# Antibody replacements against a PKD domain-containing protein

The target is a PKD domain-containing protein from an Actinomycetes bacterium.

Target sequence: MQFFPNPLIASVYPAKVLSIGQVALFSSNPSAHYGSARVLGRQAEVHFVPDSSGWYFSDGDTRTGSDASKSFDRAGVFQVSAFVDYSVRYRLLGETSWQRVPGKLTVASNTLEILVSATGIKDDKASKAGLLVGQDCIQNPGSFGCDT

Starting antibody Fv, with its heavy (H:) and light (L:) chains each numbered sequentially: VH: QVQLVQSGAEVKKPGSSVKVSCKASGGSIDDSTIGWVRQAPGQGLEWVGSVVVLFDVTNYARKFQGRVTITADKSSNIAYMELTSLRFEDTAVYYCARGGLGRLVYVPGFHFTGFDVWGQGTTVTVSS VL: QSALTQPPSASGSPGQSVTISCTGTYNTIGFPNGVSWYQQHAGKVPKLMIFEVSKRPSGVPDRFSGSKSGNTASLTVSGLQAEDEADYYCSSLDINLNSVVFGGGTKLTVL

Co-folded model of the target and the binder:
């Protein structure tokens, strides 16, 4: 048996393809909601309440909150994910009182793959033509136009 | 102060099954994660799987998926690990260990805050 | 081949500091607050020394400290004592595999 908080959805603006130094806005949208589960063998309603949220980036950077702005200082492919810490409580079927689950439930988002290019290649290329990204700059970091 | 006491050593033939018990005393396991970690002779620690007792949520390491079952019986305060289709390389000391519910990570349904209480270990020897 | 990479050995003299590294990926060490460290003396059960990257359980001396930067976690043992000679394992969540992973272990020798 599993219980299912709503998935956390990470998104980026303006695009998943960025230039070096271009600021992107990362958004998640955690919200309080209800679900159901079995708790110690009994049916229960479960309530998920966001306590905190943040972001982690494959370059080692982090942010707090559901929204973050960030730029990347070198070409490459970067992974970006959000997380939320929920406080969890449950109410057993037929009872009126809520019980707190000790600790927090952390949910991670989908992972965004961000292509950062010295050339400013359009966003559609991050998912389909990654061969253009970083081959010139990652393979040849001293090349003209690469900021390494 | 919770203590974990495991069942005794087992000698098994390849292809058979083993079920190791882990009894808690000094406190309930209801709000705990019970994990199983093994250590082959001369080797490091390897996570087998865990159960989040409150929600009866299990996760297993991929290499054991399909041949391990981890359960908890809250009425007896005992957790179990059953490993089937035993192989020679399953020879190891199997530890049960408790982690708190300090932080539940749902990906999907796994909790990890570190294992702060360990059983004494159960030696499982697979030989013909 | 462990999911987390530790040096196989480390050493120091009494009173010195030793740092043991643990390198993983974005989905392991990079995930916030998922790192733990265990000490295991020969023939004994593991003992939790650090959880959530840098927190010490009650009874663990403050000369044991943890940190991380990017995808590498570190355990530092300051004021090294003879009883610190043991195997040390890092551990992390792996959010891609829904699992717990361990490093291969580091044998710490006190000279």
């Amino acid at each position: 048996m599993q219980f299912f908080p709503n998935p956390l959805i990470a998104s980026v603006y303006p695009a998943k393809v960025l230039s070096i130094g271009q600021v992107a806005l990362f958004s998640s949208n955690p919200s309080a909601h209800y679900g159901s589960a079995r708790v110690l063998g009994r049916q229960a309603e479960v309530h998920f309440v966001p306590d905190s949220s943040g972001w982690y980036f494959s370059d080692g950077d982090t942010r707090t909150g559901s929204d973050a702005s960030k730029s990347f200082d070198r070409a490459g492919v970067f992974q970006v994910s959000a997380f939320v810490d929920y406080s969890v409580r449950y109410r057993l079927l037929g009872e009126t009182s809520w019980q707190r689950v000790p600790g927090k439930l952390t949910v991670a988002s989908n992972t965004l793959e961000i292509l950062v290019s010295a050339t400013g290649i359009k966003d559609d290329k991050a998912s389909k033509a990654g061969l253009l990204v970083g081959q010139d700059c990652i393979q040849n970091p001293g090349s003209f136009g690469c900021d390494t | 102060q919770v203590q974990l006491v495991q069942s005794g050593a087992e000698v098994k033939k390849p292809g058979s099954s083993v079920k190791v018990s882990c009894k808690a005393s000094g406190g309930s396991i209801d709000d705990s994660t019970i994990g199983w970690v093994r250590q082959a002779p001369g080797q490091g620690l390897e996570w087998v799987g865990s159960v989040v007792v409150l929600f009866d949520v299990t996760n297993y390491a991929r290499k054991f998926q399909g041949r391990v079952t981890i359960t908890a019986d809250k009425s007896s305060n005992i957790a179990y690990m059953e490993l089937t289709s035993l192989r020679f390389e399953d020879t190891a000391v199997y530890y049960c260990a408790r982690g708190g519910l300090g932080r539940l990570v749902y990906v999907p349904g796994f909790h990890f805050t570190g294992f702060d209480v360990w059983g004494q270990g159960t030696t499982v020897t697979v030989s013909s | 081949q462990s999911a987390l990479t530790q040096p196989p050995s480390a050493s120091g003299s009494p009173g010195q500091s030793v740092t043991i590294s643990c390198t993983g990926t974005y989905n392991t060490i990079g995930f916030p607050n998922g790192v733990s460290w265990y000490q295991q003396h020969a023939g004994k059960v593991p003992k939790l020394m650090i959880f959530e990257v840098s927190k010490r359980p009650s009874g663990v001396p403050d000369r044991f400290s943890g940190s991380k930067s990017g995808n590498t976690a570190s355990l530092t043992v300051s004021g090294l004592q003879a009883e610190d000679e043991a195997d040390y394992y890092c551990s992390s969540l792996d959010i891609n595999l829904n699992s717990v992973v361990f490093g291969g272990g580091t044998k710490l020798t006190v000279l």

Every structure and outcome here comes from computation, and no affinity has been measured.

## Round 1: H:His111Ile

Predicted affinity is higher with H:His111Ile. The histidine, in CDR-H3, has no consistent contact with the target, whereas isoleucine rests against target Leu105. Pairing these aliphatic side chains plausibly outweighs two losses nearby: the backbone hydrogen bond from H:Gly102 to target Lys104, and the contact between H:Leu104 and target Leu105. This variant becomes the current lead.

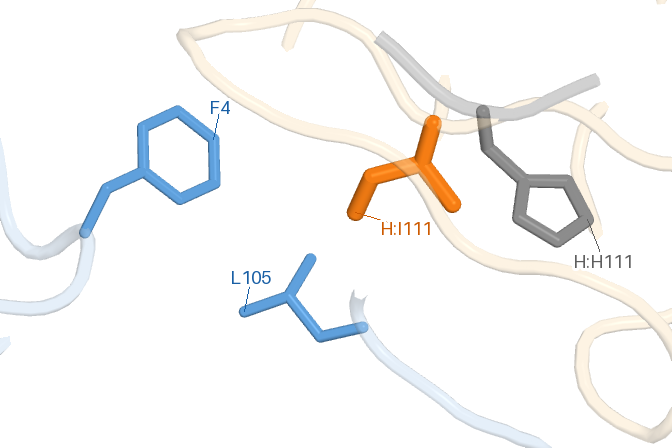
H:His111Ile near target Phe4 and Leu105, with the old side chain gray, the new one orange and target residues blue. In every panel, a dashed line is a polar contact in that particular model; the text counts only contacts that most of the models share.

## Round 2: H:Leu54Phe and H:Pro108Ile

Together, H:Leu54Phe and H:Pro108Ile are expected to hurt greatly. In CDR-H2, the leucine nestles among target Val39, Leu40, Tyr90 and Val101, and forms a backbone hydrogen bond with Leu40. Phenylalanine keeps only the packing against Leu40. H:108 makes no steady contact either way, but losing proline could loosen CDR-H3, so either replacement may be responsible.

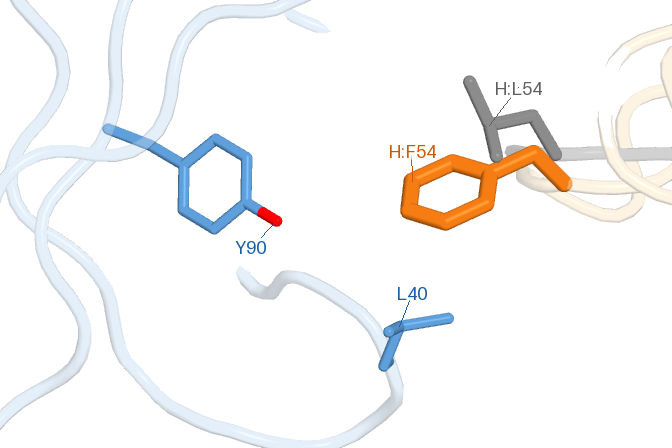
H:Leu54Phe beside target Leu40 and Tyr90, with the old binder superimposed on the new pose.

## Round 3: H:Val105Thr and H:Phe110Ala

The calculation strongly disfavors H:Val105Thr with H:Phe110Ala. The valine lies against target Leu105 and shares a backbone hydrogen bond with target Thr106. Threonine, similar in shape but polar, only grazes them, although H:Leu104 regains contact with Leu105. Neither residue at H:110 steadily meets the target, yet removing the ring could undermine CDR-H3. The two effects cannot be separated.

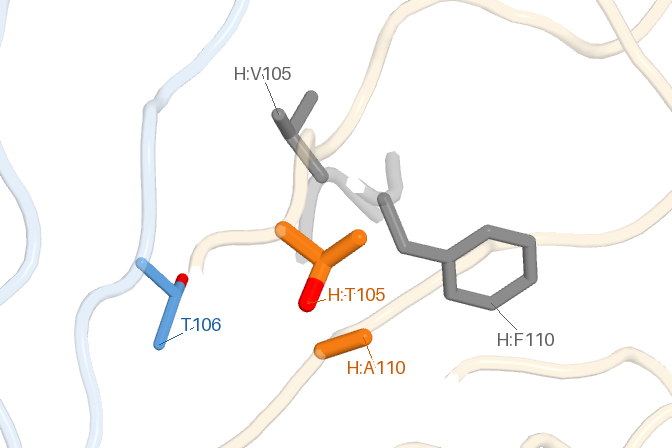
H:Val105Thr and H:Phe110Ala with target Thr106, the old binder overlaid on the new pose.

## Round 4: H:Gly102Asp

H:Gly102Asp is predicted to be deleterious. The CDR-H3 glycine merely brushes target Gly103, while aspartate makes a backbone hydrogen bond with target Lys104. H:Tyr106 also gains a backbone bond to target Ala108, and H:Ile111 reaches target Phe3. These added contacts do not explain the decline. The loop may need glycine's conformational freedom, or may accommodate a charge poorly here.

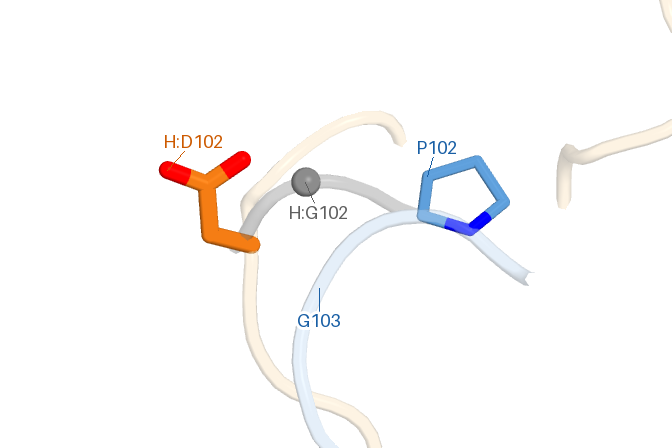
H:Gly102Asp next to target Pro102 and Gly103.

## Round 5: H:Phe55Asn and H:Leu104Thr

Predicted affinity is far lower with H:Phe55Asn and H:Leu104Thr. In the current lead, the CDR-H2 phenylalanine leans on target Phe3 and Val39, and the CDR-H3 leucine skims target Lys104 and Thr106. The variant cannot be placed reliably, so its contacts are unknown. Both replacements exchange a hydrophobic side chain for a smaller polar one, and either could matter.

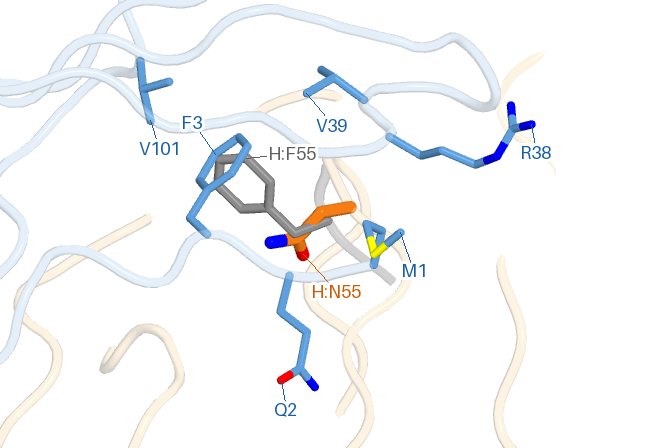
H:Phe55Asn with target residues including Phe3, Val39 and Val101.

## Round 6: H:Val105Leu

On its own, H:Val105Leu is predicted to be very harmful. Valine offers packing against target Leu105 and a backbone bond to target Thr106, but leucine yields no dependable model of the complex. Hydrophobicity alone seems insufficient. Valine is compact and branches at its beta carbon, which suits an extended backbone. Considering the threonine variant too, this position may need both that shape and a nonpolar surface.

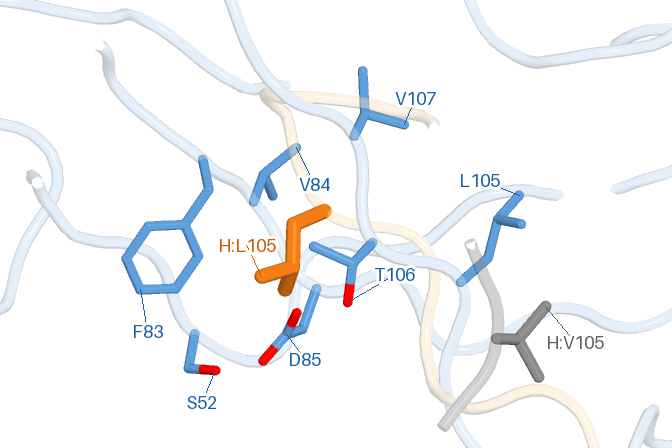
H:Val105Leu near target Leu105, Thr106 and Val107, with the variant superimposed on the earlier design's pose.

## Round 7: H:Leu54Phe and H:Leu101Thr

The combination of H:Leu54Phe and H:Leu101Thr is disfavored by the calculation. This time phenylalanine retains target Val39, Leu40, Tyr90 and the backbone bond, losing only Val101. H:101, in CDR-H3, has no steady contact before or after. Elsewhere, H:Val57 meets target Phe4 and L:Asn27 hydrogen-bonds to target Thr111, while L:Tyr26 loses its bond to the backbone of target Ser81. The ring may shift the antibody's seating, though it is never tested alone.

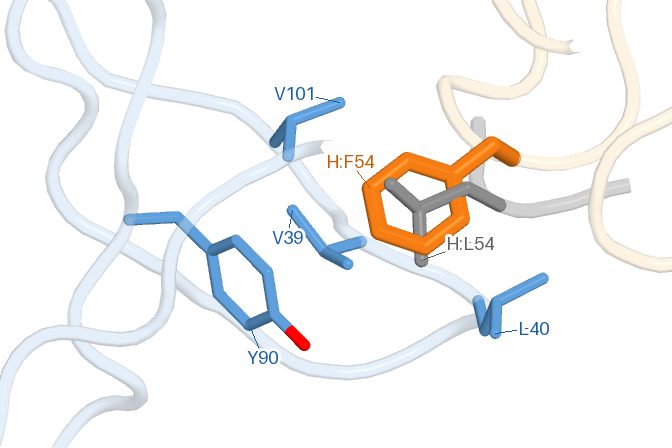
H:Leu54Phe among target Val39, Leu40, Tyr90 and Val101.

## Round 8: H:Pro108Glu and H:Ile111His

Introducing H:Pro108Glu and H:Ile111His is expected to hurt severely. The proline has no regular target partner, the isoleucine contacts target Leu105, and the variant's binding position is uncertain. Because restoring histidine alone would recreate the starting design, which has a defined interface, suspicion also falls on glutamate. Proline restricts its backbone and may hold CDR-H3 in shape.

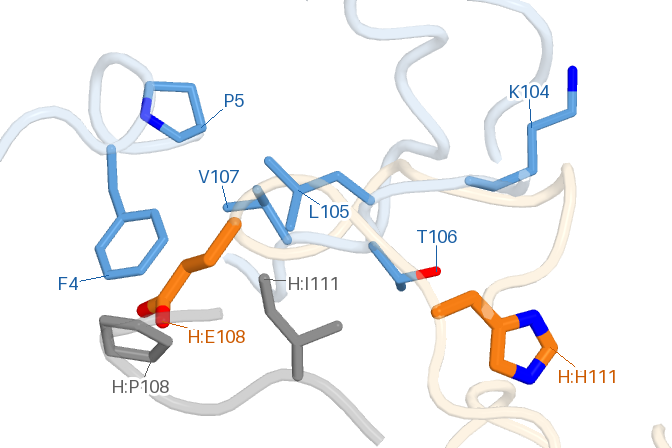
H:Pro108Glu and H:Ile111His near target Phe4, Pro5 and Leu105, with the variant overlaid on the earlier design's pose.

## Round 9: H:Leu54Val and L:Phe31His

With H:Leu54Val and L:Phe31His, predicted affinity falls steeply. Valine preserves the packing and backbone bond with target Leu40 but appears too short to reach Val39, Tyr90 and Val101. In CDR-L1, the phenylalanine sits against target Tyr56, whereas histidine only glances off target Ser81 and Ala108. Both sites lose packing, so this round cannot apportion the cost.

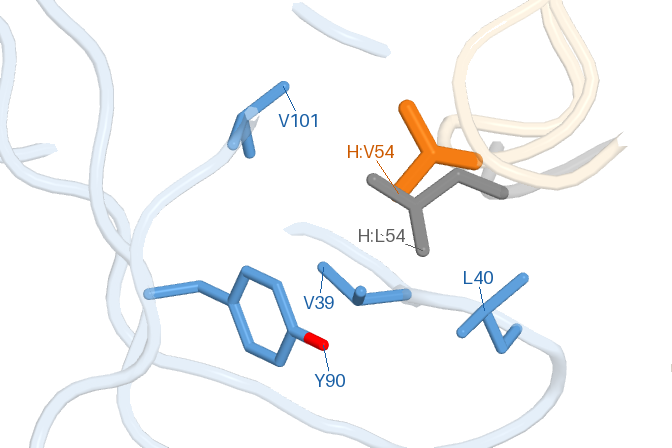
H:Leu54Val with target Val39, Leu40, Tyr90 and Val101.

## Round 10: H:Gly102Val

H:Gly102Val is strongly disfavored by the calculation. Glycine makes only slight contact with target Gly103, yet with valine no trustworthy arrangement emerges. Since both a charged and a nonpolar side chain fare worse here, tight space or a need for glycine's backbone angles is a likelier explanation than charge.

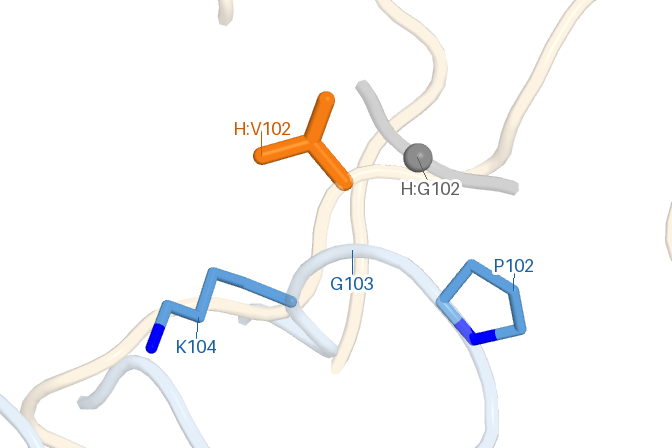
H:Gly102Val near target Pro102, Gly103 and Lys104, with the variant placed on the earlier design's pose.

## Round 11: H:Phe55Ser

The single replacement H:Phe55Ser is predicted to be highly deleterious. It removes the ring that covers target Phe3 and Val39, and the resulting complex is too uncertain to interpret. A small hydroxyl side chain probably cannot shield this hydrophobic patch. The variant containing asparagine here fits the same reading.

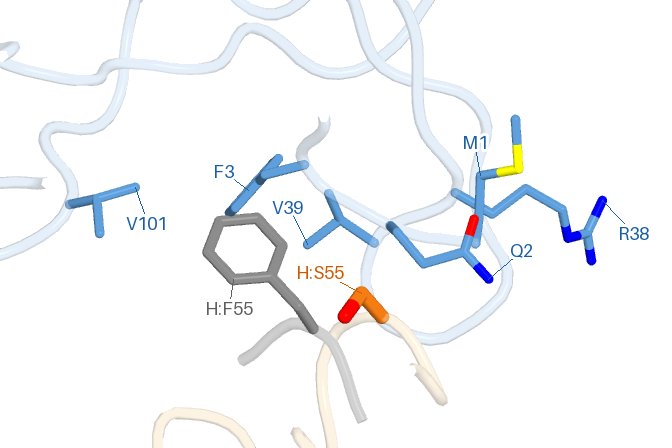
H:Phe55Ser with target residues including Phe3, Val39 and Val101.

## Round 12: L:Phe31His

Predicted affinity is much lower with L:Phe31His alone. Phenylalanine contacts the ring of target Tyr56, while the smaller, more polar histidine settles against target Ala108 instead, apparently a poor exchange. This replacement could by itself account for round 9, leaving the effect of H:Leu54Val unresolved.

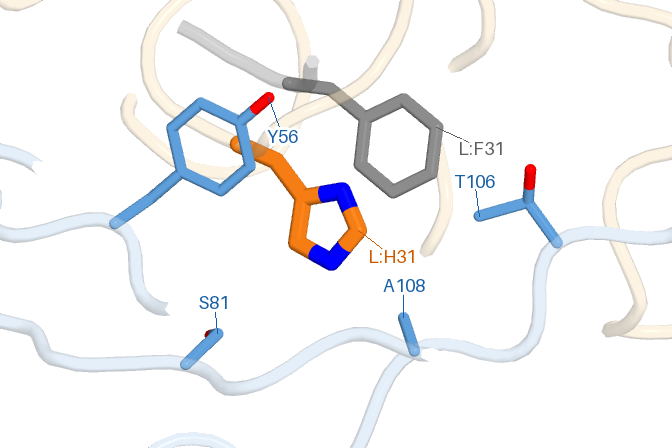
L:Phe31His amid target Tyr56, Ser81, Thr106 and Ala108.

## Round 13: H:Leu54Ile and L:Ser99Gly

H:Leu54Ile with L:Ser99Gly is predicted to be beneficial. Isoleucine keeps target Val39, Leu40, Tyr90 and the backbone bond to Leu40, giving up Val101. L:99, in CDR-L3, has no lasting contact as serine or glycine. The contacts do not explain the gain: isoleucine may fit more comfortably, or glycine may relax its loop. Both replacements are carried into the current lead, alongside H:Ile111.

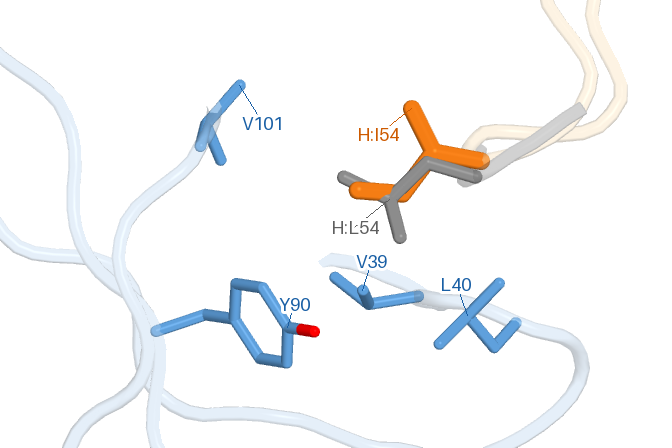
H:Leu54Ile among target Val39, Leu40, Tyr90 and Val101.

## Round 14: L:Tyr26Ile and L:Ile95Met

The pair L:Tyr26Ile and L:Ile95Met is expected to hurt considerably. The CDR-L1 tyrosine lies across target Tyr56, Phe57, Ser58 and Gln79, hydrogen-bonding to the backbones of Tyr56 and Ser81 and to the Ser81 side chain. Isoleucine preserves the packing but has no hydroxyl, and those bonds disappear. In CDR-L3, L:95 merely trades a faint touch on target Tyr56 for one on Ala108. The lost bonds are a plausible cause, though methionine may contribute.

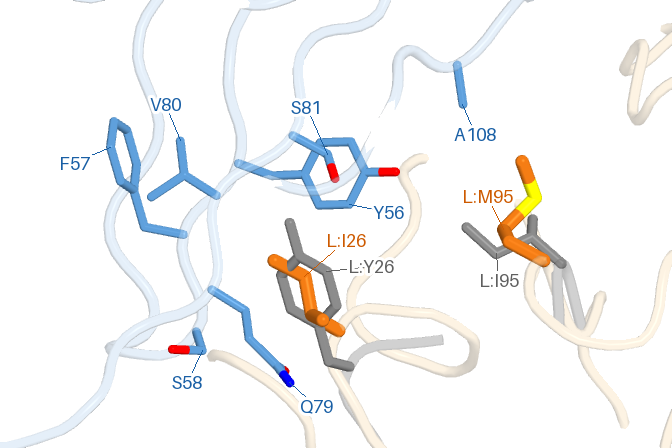
L:Tyr26Ile and L:Ile95Met with target residues including Tyr56, Gln79, Ser81 and Ala108.

## Round 15: H:Phe110Leu and L:Tyr26Asn

Combining H:Phe110Leu and L:Tyr26Asn lowers predicted affinity sharply. In the current lead, H:Phe110 reaches target Leu105, a contact that leucine does not sustain. Asparagine at L:26 still meets target Tyr56 and Ser58 but loses Phe57, Gln79 and the hydrogen bonds, probably because it is too short. H:Phe55 picks up target Val101, without rescuing the pair. Either lost ring could be decisive.

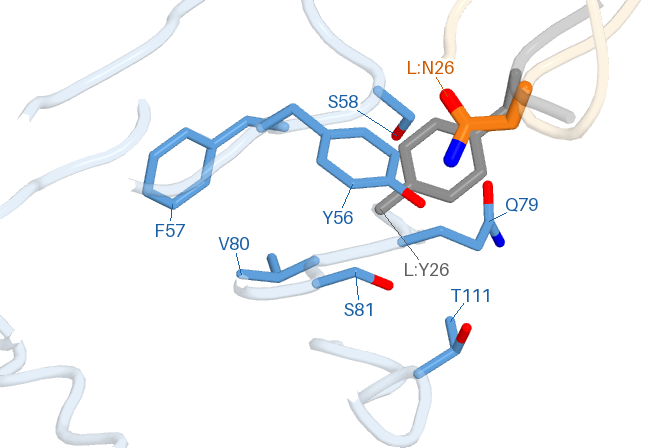
L:Tyr26Asn with target residues including Tyr56, Phe57, Ser58, Gln79 and Ser81.

## Round 16: L:Asn96Ser

L:Asn96Ser is predicted to be very harmful. Neither side chain at this CDR-L3 position steadily touches the target, but contacts shift elsewhere. H:Tyr106 leaves target Phe4 for Leu105 and Val107, H:Phe110 loses Leu105, and L:Tyr26 loses Phe57, while H:Phe55 gains Val101. Asparagine may help organize the neighboring loops, although direct contacts cannot explain so large an effect.

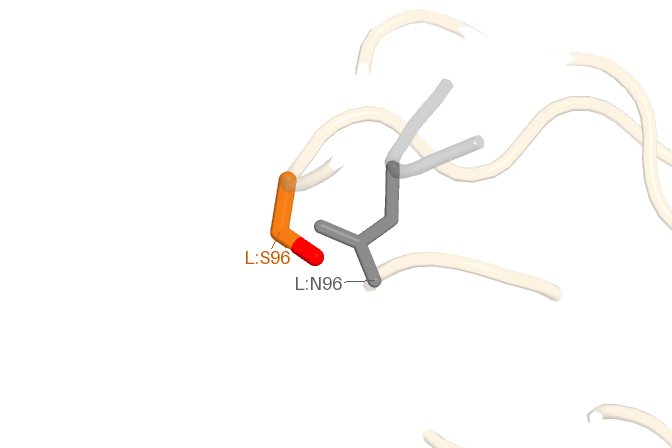
L:Asn96Ser, with no target residue close enough to be drawn.

## The final design

The best design is the lead from round 13, carrying H:His111Ile, H:Leu54Ile and L:Ser99Gly. Its interface is modelled with confidence, and its predicted affinity is much higher than that of the starting antibody.

Final sequence: VH: QVQLVQSGAEVKKPGSSVKVSCKASGGSIDDSTIGWVRQAPGQGLEWVGSVVVIFDVTNYARKFQGRVTITADKSSNIAYMELTSLRFEDTAVYYCARGGLGRLVYVPGFIFTGFDVWGQGTTVTVSS VL: QSALTQPPSASGSPGQSVTISCTGTYNTIGFPNGVSWYQQHAGKVPKLMIFEVSKRPSGVPDRFSGSKSGNTASLTVSGLQAEDEADYYCSSLDINLNGVVFGGGTKLTVL

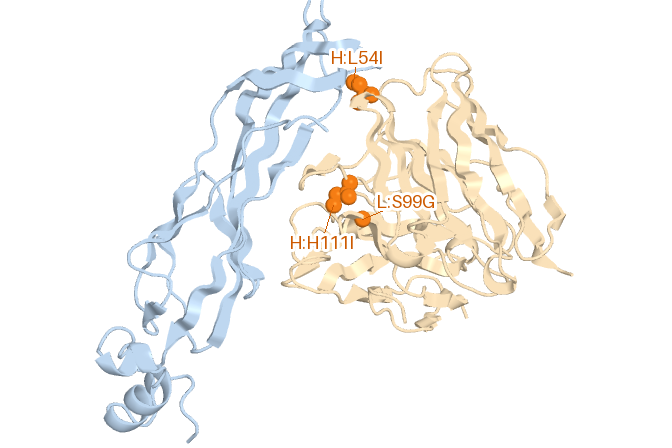
The final complex, with the target pale blue, the binder pale orange and side chains that differ from the start as orange spheres.

## What this target wants from a binder

At target Val39, Leu40 and Tyr90, the predictions favor a medium aliphatic residue at H:54, bonded to the Leu40 backbone, with phenylalanine beside it at H:55.

Along the target strand containing Leu105 and Thr106, they favor backbone pairing with CDR-H3 and nonpolar support: valine at H:105, isoleucine at H:111 and probably phenylalanine at H:110. The final model also has H:Arg103 salt-bridged to target Asp85 and H:Tyr106 against target Phe4 and Pro5, though neither is ever replaced.

Around target Tyr56 and Ser81, the calculations favor phenylalanine at L:31 and, judging from paired replacements, tyrosine at L:26, which supplies both packing and hydrogen bonds.

The predictions argue against small polar residues at H:55, histidine at L:31, leucine at H:105 and giving H:Gly102 a side chain. They also favor keeping L:Asn96 and, less certainly, H:Pro108, which may shape the binding loops without steadily touching the target.